# Side-chain edits in a minibinder against acylphosphatase

The target was an acylphosphatase from Nitrospirota. Its binding site lay along an exposed β-strand, where the 93-residue minibinder paired one of its own strands with the target's sheet.

Target sequence: MEKQMEGIVRAYVCVSGKVQGVGFRAFAQMQANNRRLHGWVRNRADGTVELEIEGPQASVQAFLQVLHDGPPLSRVLQVTVDWKDPNRQTEGFKIIRTFL

Starting binder: SDIVLLKFRKGNISLVVKLLKPGLLKIVLRDDDPNNPRQFFIYSPIPKDLKKKELKAAEKVKKKLAKGEIDYEQAKEELKKAGKKYVAKAEAQ

Structure prediction before any mutation:
């Protein structure tokens, strides 16, 4: 099995705007699955969507670029991205529940 | 093509503000500390007439960084807070 030449990166992302109730989490999951990225996405009580995404740098950067477009009924007003150390603790990309 | 609106570096910390296209701003904060490299960025829409509120926030952070008054984590939090205020106002319209 050949070595991967591209480094693995991890990002914590918060998306603000009209992003809940518009299919944003499903959009993020589809985009992550299409790129074989790992992580999770969930709604926050403050009306934002937060996610973590992990995988090859180019794939993660491509994923981040599509987030500011969003699905058709959304209006993305701000995307904040905080690069983190990878840790490979999440398998696949999952929509998770907000507890409260 | 990107238009650079603000560019700052002191030591390992850099702050860049770009206008990616009319109405879309990107703010990048980096720390190139080899023991703890970190990067934070914001894509932020701005009004079509470019009111520069996010640029004003970035200019304040630049001044504080240049004076040594704040570190990377404090700069990141100030930039996030400015963005939240802008988003809340836009959503009320």
């Amino acid at each position: 099995m050949e070595k991967q030449m591209e480094g693995i990166v991890r990002a914590y992302v918060c998306v603000s705007g009209k992003v809940q109730g518009v299919g944003f989490r499903a959009f993020a999951q589809m985009q992550a699955n299409n790129r074989r990225l790992h992580g999770w996405v969930r709604n926050r009580a403050d009306g934002t969507v937060e996610l973590e995404i992990e995988g090859p740098q180019a794939s993660v950067q491509a994923f981040l670029q599509v987030l500011h477009d969003g699905p058709p009924l959304s209006r993305v007003l701000q995307v904040t991205v905080d690069w983190k150390d990878p840790n490979r603790q999440t398998e696949g990309f999952k929509i998770i529940r907000t507890f409260l | 093509s990107d238009i650079v609106l603000l560019k700052f570096r002191k030591g390992n910390i850099s702050l860049v503000v770009k206008l990616l296209k009319p109405g879309l701003l990107k703010i990048v904060l980096r720390d190139d500390d080899p023991n703890n490299p970190r990067q934070f960025f914001i894509y932020s829409p701005i009004p079509k007439d470019l009111k520069k509120k996010e640029l004003k926030a970035a200019e304040k952070v630049k001044k504080k960084l240049a004076k040594g008054e704040i570190d990377y984590e404090q700069a990141k939090e100030e930039l996030k807070k400015a963005g939240k205020k802008y988003v809340a106002k836009a959503e009320a319209q």

All structures and outcomes here were computed, with no affinity measurements behind them.

In the starting model, Q39, F41 and Y43 of binder strand 4 made backbone hydrogen bonds with target W83, V81 and V79, respectively. Binder helix 2 added contacts with target D82 and L77. Each variant was built on, and compared with, the best design so far, called the parent.

## 1. Q39→E

The Q39→E variant was predicted to bind about as well as the parent. On strand 4, glutamine had packed against target W83 and hydrogen-bonded to it through the backbone. Glutamate kept the packing but lost the bond, while binder P45 gained contact with target V76. The edit was not kept.

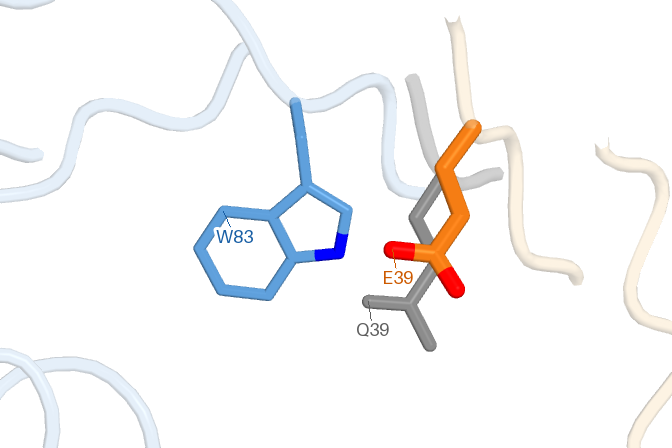
Q39→E beside target W83, with the old side chain gray, the new one orange and the target residue blue. In every panel, a dashed line is a polar contact in that particular model; some don't hold up in repeat predictions, and the text doesn't count them.

## 2. I42→Y

I42→Y was expected to lower affinity. The strand 4 isoleucine had rested against target Q78 and T80, and with tyrosine the binder could not be placed reliably. The aromatic ring may have been too bulky for that space. I42 stayed.

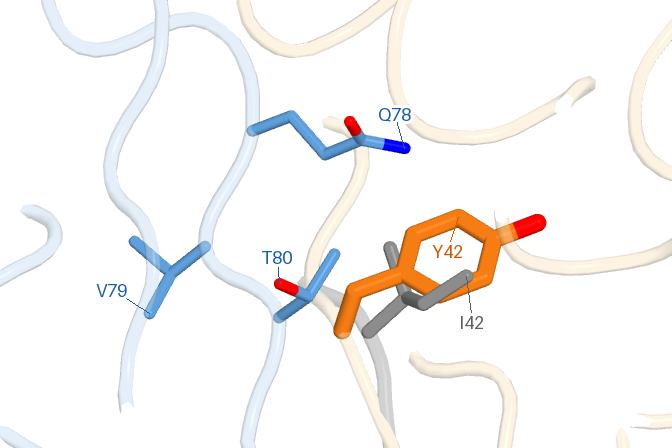
I42→Y laid onto the parent's pose, with target Q78, V79 and T80.

## 3. E91→W

Introduced into helix 2, E91→W was a setback for predicted binding. Glutamate had packed against target L77, whereas the tryptophan variant gave no dependable pose. A larger hydrophobic group can suit a neighbouring leucine, but the rigid indole perhaps did not fit here. E91 was retained.

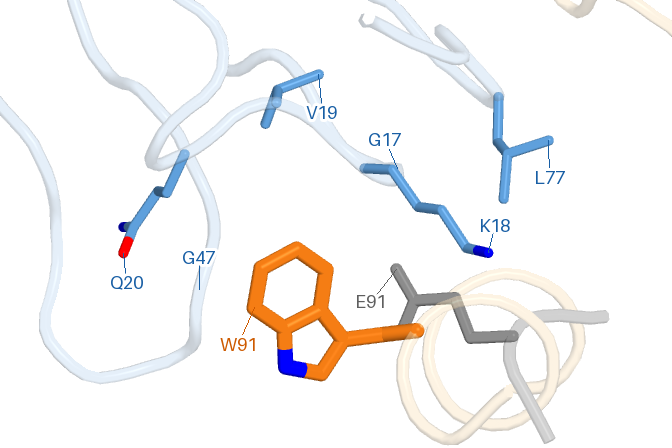
E91→W with target G17, K18, V19, Q20, G47 and L77.

## 4. K76→L

For modelled binding, K76→L was very harmful. Lysine had reached from helix 2 to form a salt bridge with target D82. With leucine the pose became uncertain, plausibly because a hydrocarbon side chain offered the carboxylate neither charge nor a hydrogen bond. The edit was dropped.

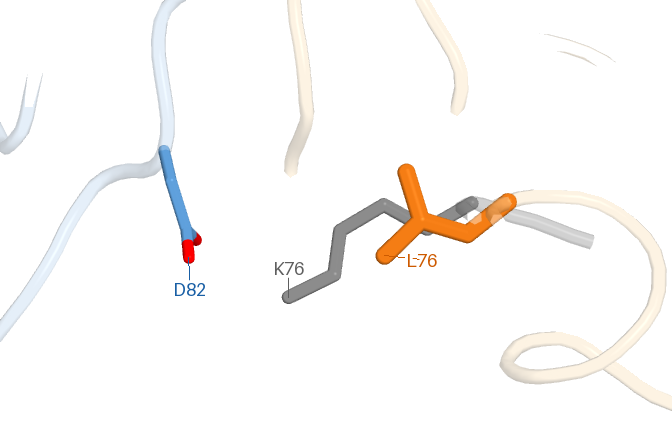
K76→L near target D82.

## 5. Q39→D

In this binder, Q39→D did not appreciably alter computed binding. Like glutamine, aspartate packed on target W83 and held the backbone hydrogen bond, suggesting that this strand position did not need an amide side chain. The parent was unchanged.

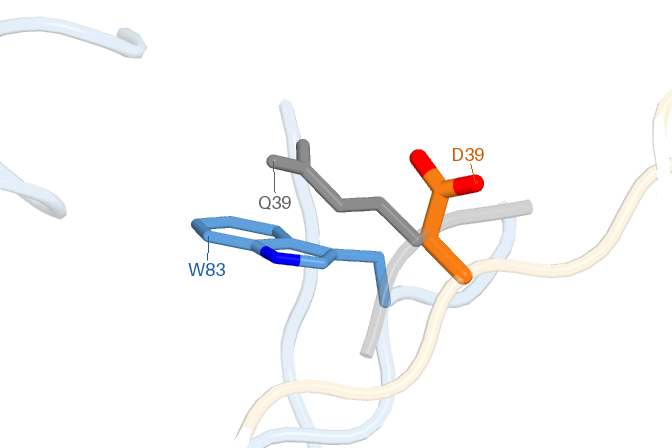
Q39→D beside target W83.

## 6. K76→T

The K76→T substitution reduced predicted affinity. It removed the helix 2 charge that had paired with target D82, and no trustworthy complex emerged. Threonine can donate a hydrogen bond, but was probably too short to reach the aspartate. K76 stayed.

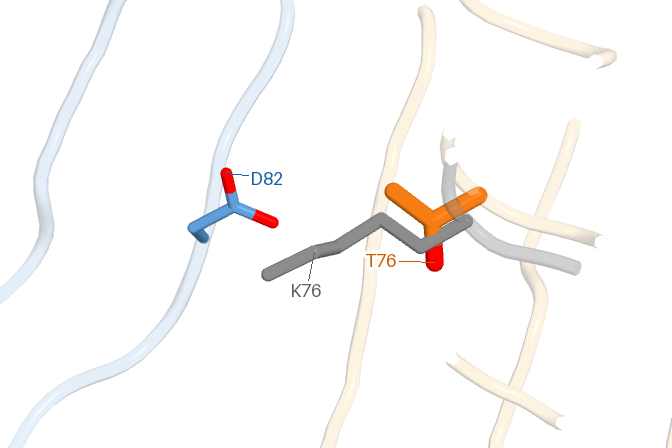
K76→T near target D82.

## 7. Y72→H

The Y72→H variant was predicted to bind worse. This helix 2 tyrosine had made no persistent target contact, and the histidine variant's placement was unresolved, so contacts did not explain the loss. Y72, which was retained, may have supported the binder's own fold.

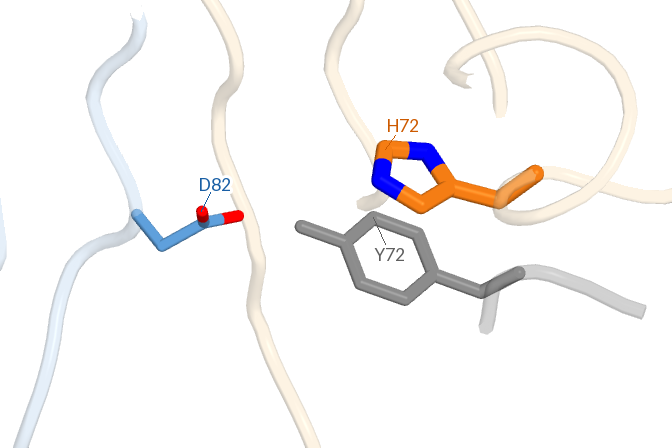
Y72→H with target D82.

## 8. Q39→I

Q39→I was expected to lower affinity. Glutamine's packing and backbone bond with target W83 gave way to an uncertain pose. Since glutamate and aspartate had been tolerated, isoleucine's branching next to the backbone was a possible cause. The starting design remained the parent.

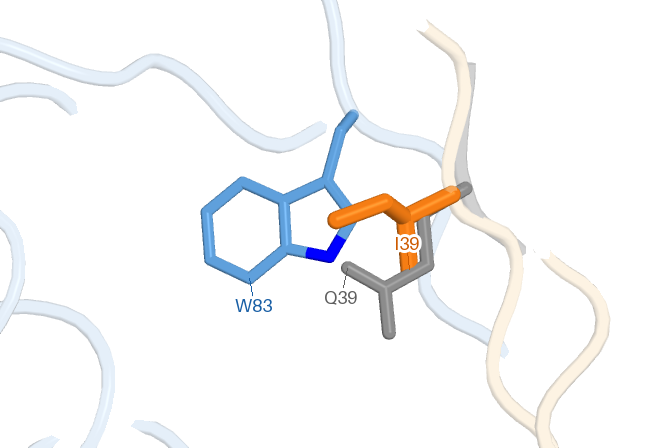
Q39→I beside target W83.

## 9. F41→E

Introduced into strand 4, F41→E was a large improvement for predicted binding. Phenylalanine had packed against target V81 and W83. Glutamate gave up the V81 packing but kept the backbone bond to that residue, still lay against W83, and added a hydrogen bond to it.

Tryptophan's ring carries an NH donor, so an acceptor may have matched this spot more specifically than a nonpolar ring did. This variant became the parent.

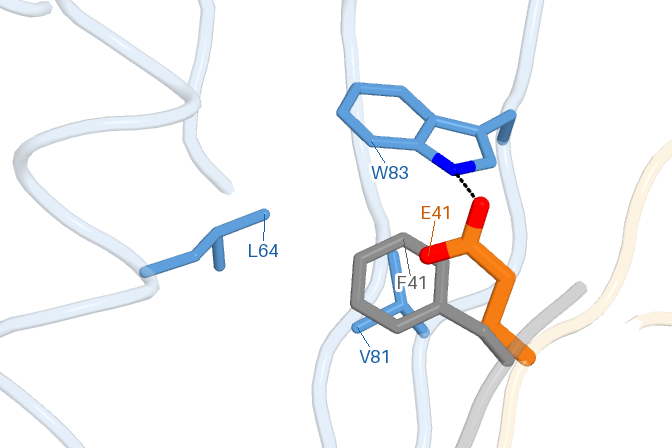
F41→E with target L64, V81 and W83.

## 10. F40→I

For computed binding, F40→I was very harmful. The strand 4 phenylalanine had covered target T80, V81 and D82. Isoleucine reached only T80 and D82, and binder I42 also lost its contact with T80. The broad, flat ring apparently helped seat this whole stretch of the binder, and it was retained.

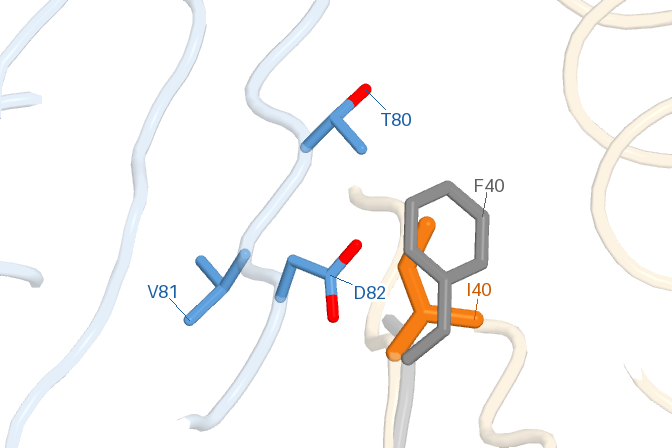
F40→I with target T80, V81 and D82.

## 11. V87→A

In this binder, V87→A left predicted binding about the same. The helix 2 valine had touched target S16, L77 and Q78, while alanine reached only L77. The pose shifted, however: binder Y43 gained packing on target V79, binder K80 a backbone hydrogen bond to target Q78, and binder E91 a salt bridge with target R75. These gains may have offset the loss. The edit was not carried forward.

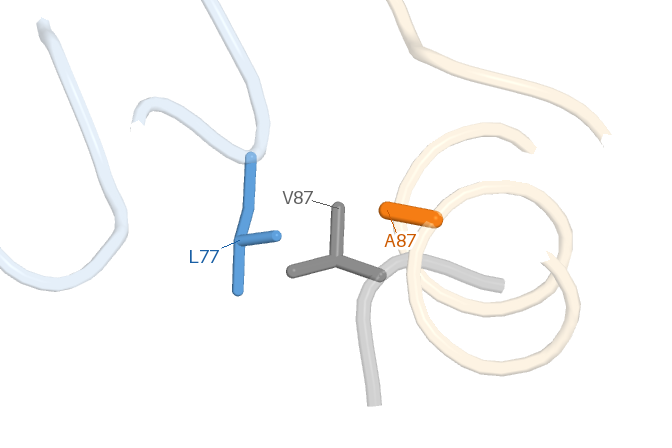
V87→A near target L77, with the parent laid onto the new pose.

## 12. Y43→F

The Y43→F substitution was neutral for modelled affinity. Both strand 4 residues packed against target H68 and V81 and made a backbone hydrogen bond with target V79. The hydroxyl therefore seemed dispensable as long as the ring remained. The parent kept Y43.

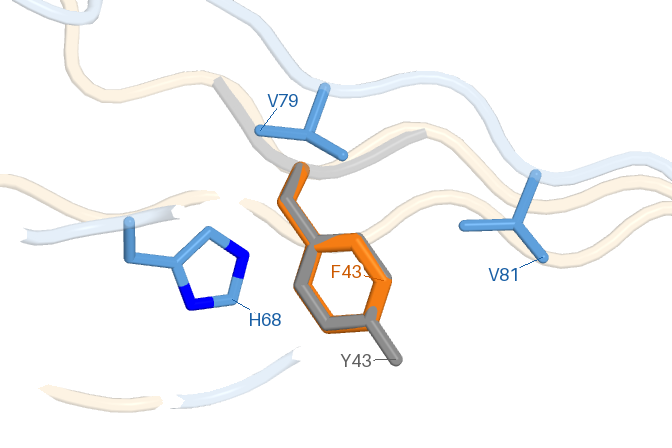
Y43→F with target H68, V79 and V81.

## 13. I42→W

The I42→W variant was predicted to bind far worse. Isoleucine had contacted target Q78 and T80, but tryptophan touched only Q78, and binder F40 lost its packing on target D82. Together with the tyrosine result, this suggested that large rings here disturbed the fit between the strands. I42 stayed.

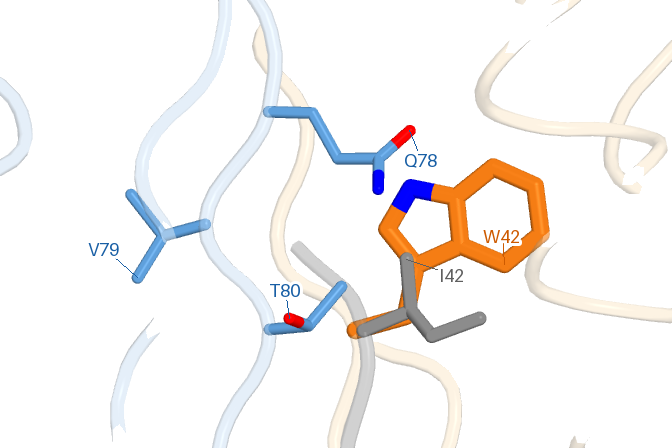
I42→W with target Q78, V79 and T80.

## 14. Q93→E

Q93→E was expected to leave affinity intact. The binder's C-terminal glutamine had only grazed target R75, and glutamate made no lasting contact. The chain end was perhaps too mobile to hold a salt bridge with that arginine. The edit was set aside.

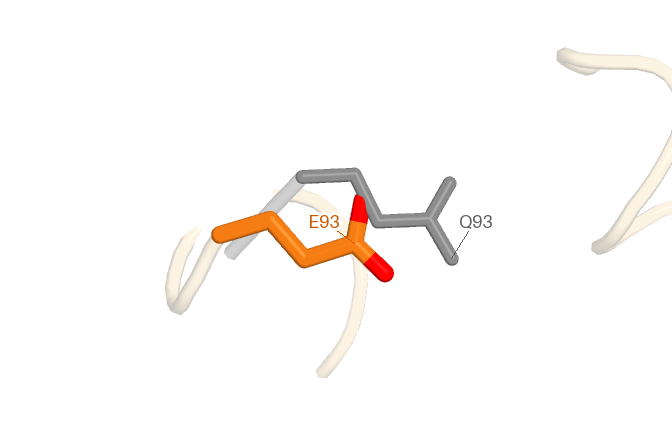
Q93→E, with no target residue close enough to draw.

## 15. K89→E

Introduced into helix 2, K89→E was an improvement for predicted binding. Neither residue made steady contact with the target, so direct contacts did not account for the gain. The charge reversal might have improved long-range electrostatics or stabilized the helix. The new parent carried F41→E/K89→E.

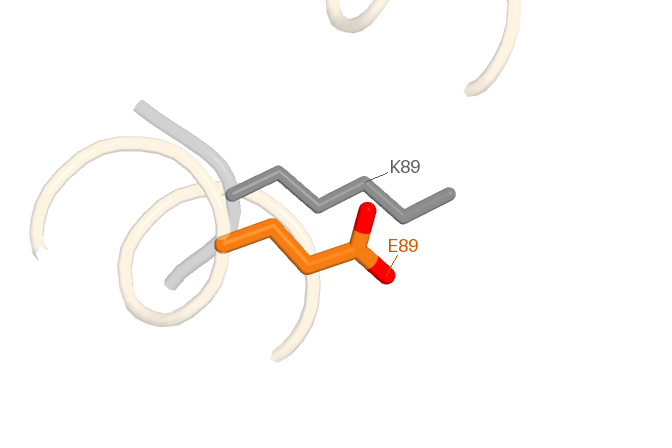
K89→E, with no target residue within drawing range.

## 16. P45→N

For modelled binding, P45→N was beneficial. In the loop after strand 4, proline had packed against target L77. Asparagine instead made a backbone hydrogen bond with L77, while binder V87 lost contact with target S16.

Proline lacks a backbone NH and restricts the chain's geometry, so replacing it probably let the strand pairing extend. The gain need not have been specific to asparagine. The edit joined the parent.

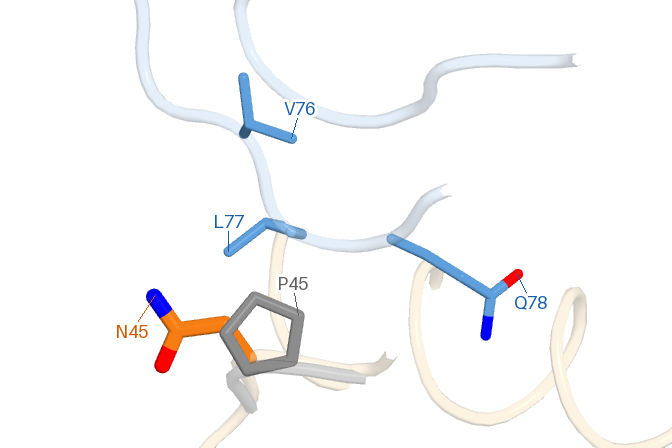
P45→N with target V76, L77 and Q78.

## 17. K76→Y

In this binder, K76→Y did not noticeably alter predicted binding. Tyrosine replaced the salt bridge to target D82 with a hydrogen bond and packing. Binder G83 gained a backbone hydrogen bond to target Q78, and binder F40 lost contact with target V81. Unlike leucine or threonine, tyrosine combined reach with a donor group, which may explain its tolerance, although those edits had been made on an earlier parent. K76 stayed.

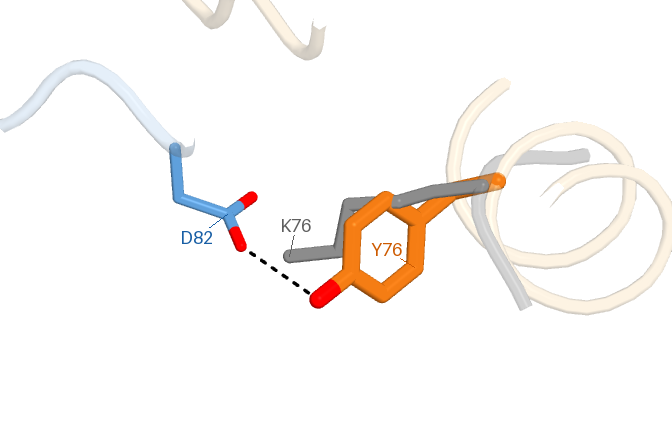
K76→Y near target D82.

## 18. Q39→L

The Q39→L substitution was neutral for computed affinity. Leucine preserved the backbone bond and packing with target W83, though binder E41 no longer packed on that ring. This pointed to shape rather than hydrophobicity as isoleucine's problem, with the caveat that the parents differed. The edit was not kept.

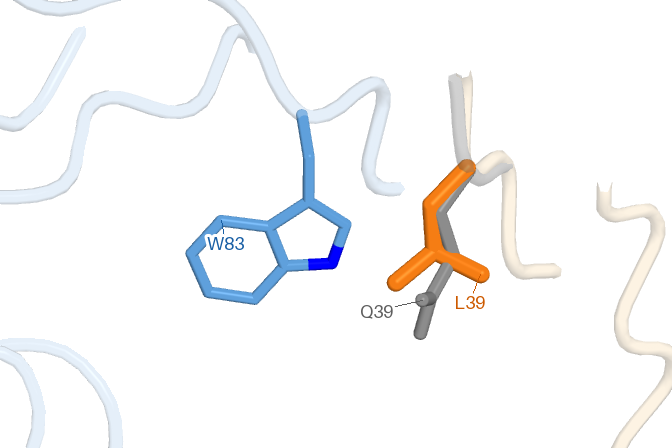
Q39→L beside target W83.

## Final design

The best design carried F41→E/P45→N/K89→E. It was predicted to bind far better than the start, and its interface was modelled with confidence.

Final binder: SDIVLLKFRKGNISLVVKLLKPGLLKIVLRDDDPNNPRQFEIYSNIPKDLKKKELKAAEKVKKKLAKGEIDYEQAKEELKKAGKKYVAEAEAQ

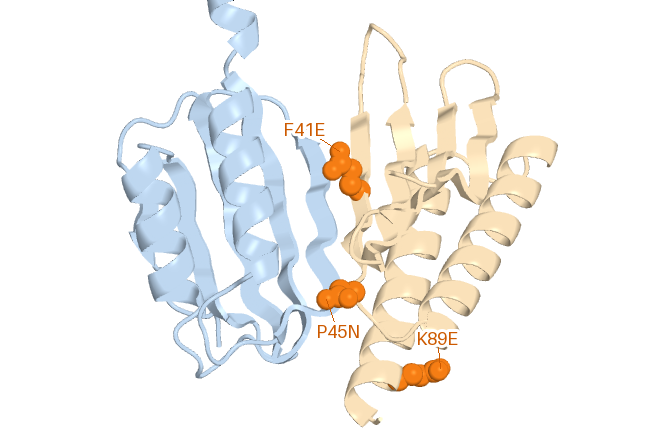
The whole final complex, with the target pale blue, the binder pale orange and the side chains of F41→E/P45→N/K89→E as orange spheres.

## What this target wants from a binder

The predictions favored backbone pairing along the target's exposed strand, with binder positions 39, 41, 43 and 45 bonded to target W83, V81, V79 and L77. Position 41 did better with glutamate, a hydrogen-bond acceptor for target W83, and position 45 with asparagine, whose backbone could continue the pairing. Packing favored a flat ring at 40 and compact isoleucine at 42, while either tyrosine or phenylalanine served at 43. Position 39 accepted every side chain tried except isoleucine.

Around that strand, the models favored a long, charged or hydrogen-bonding side chain at binder position 76 to reach target D82. In the final complex, binder I46, V87 and E91 packed on target L77, and binder S44 and E54 hydrogen-bonded to target Q78. Outside the direct contacts, the binder fared better with tyrosine than histidine at 72, and with glutamate than lysine at 89.

The predictions argued against bulky aromatics at binder position 42, tryptophan at 91, isoleucine at 39 or 40, short or nonpolar side chains at 76, and a proline where the strand pairing could otherwise continue.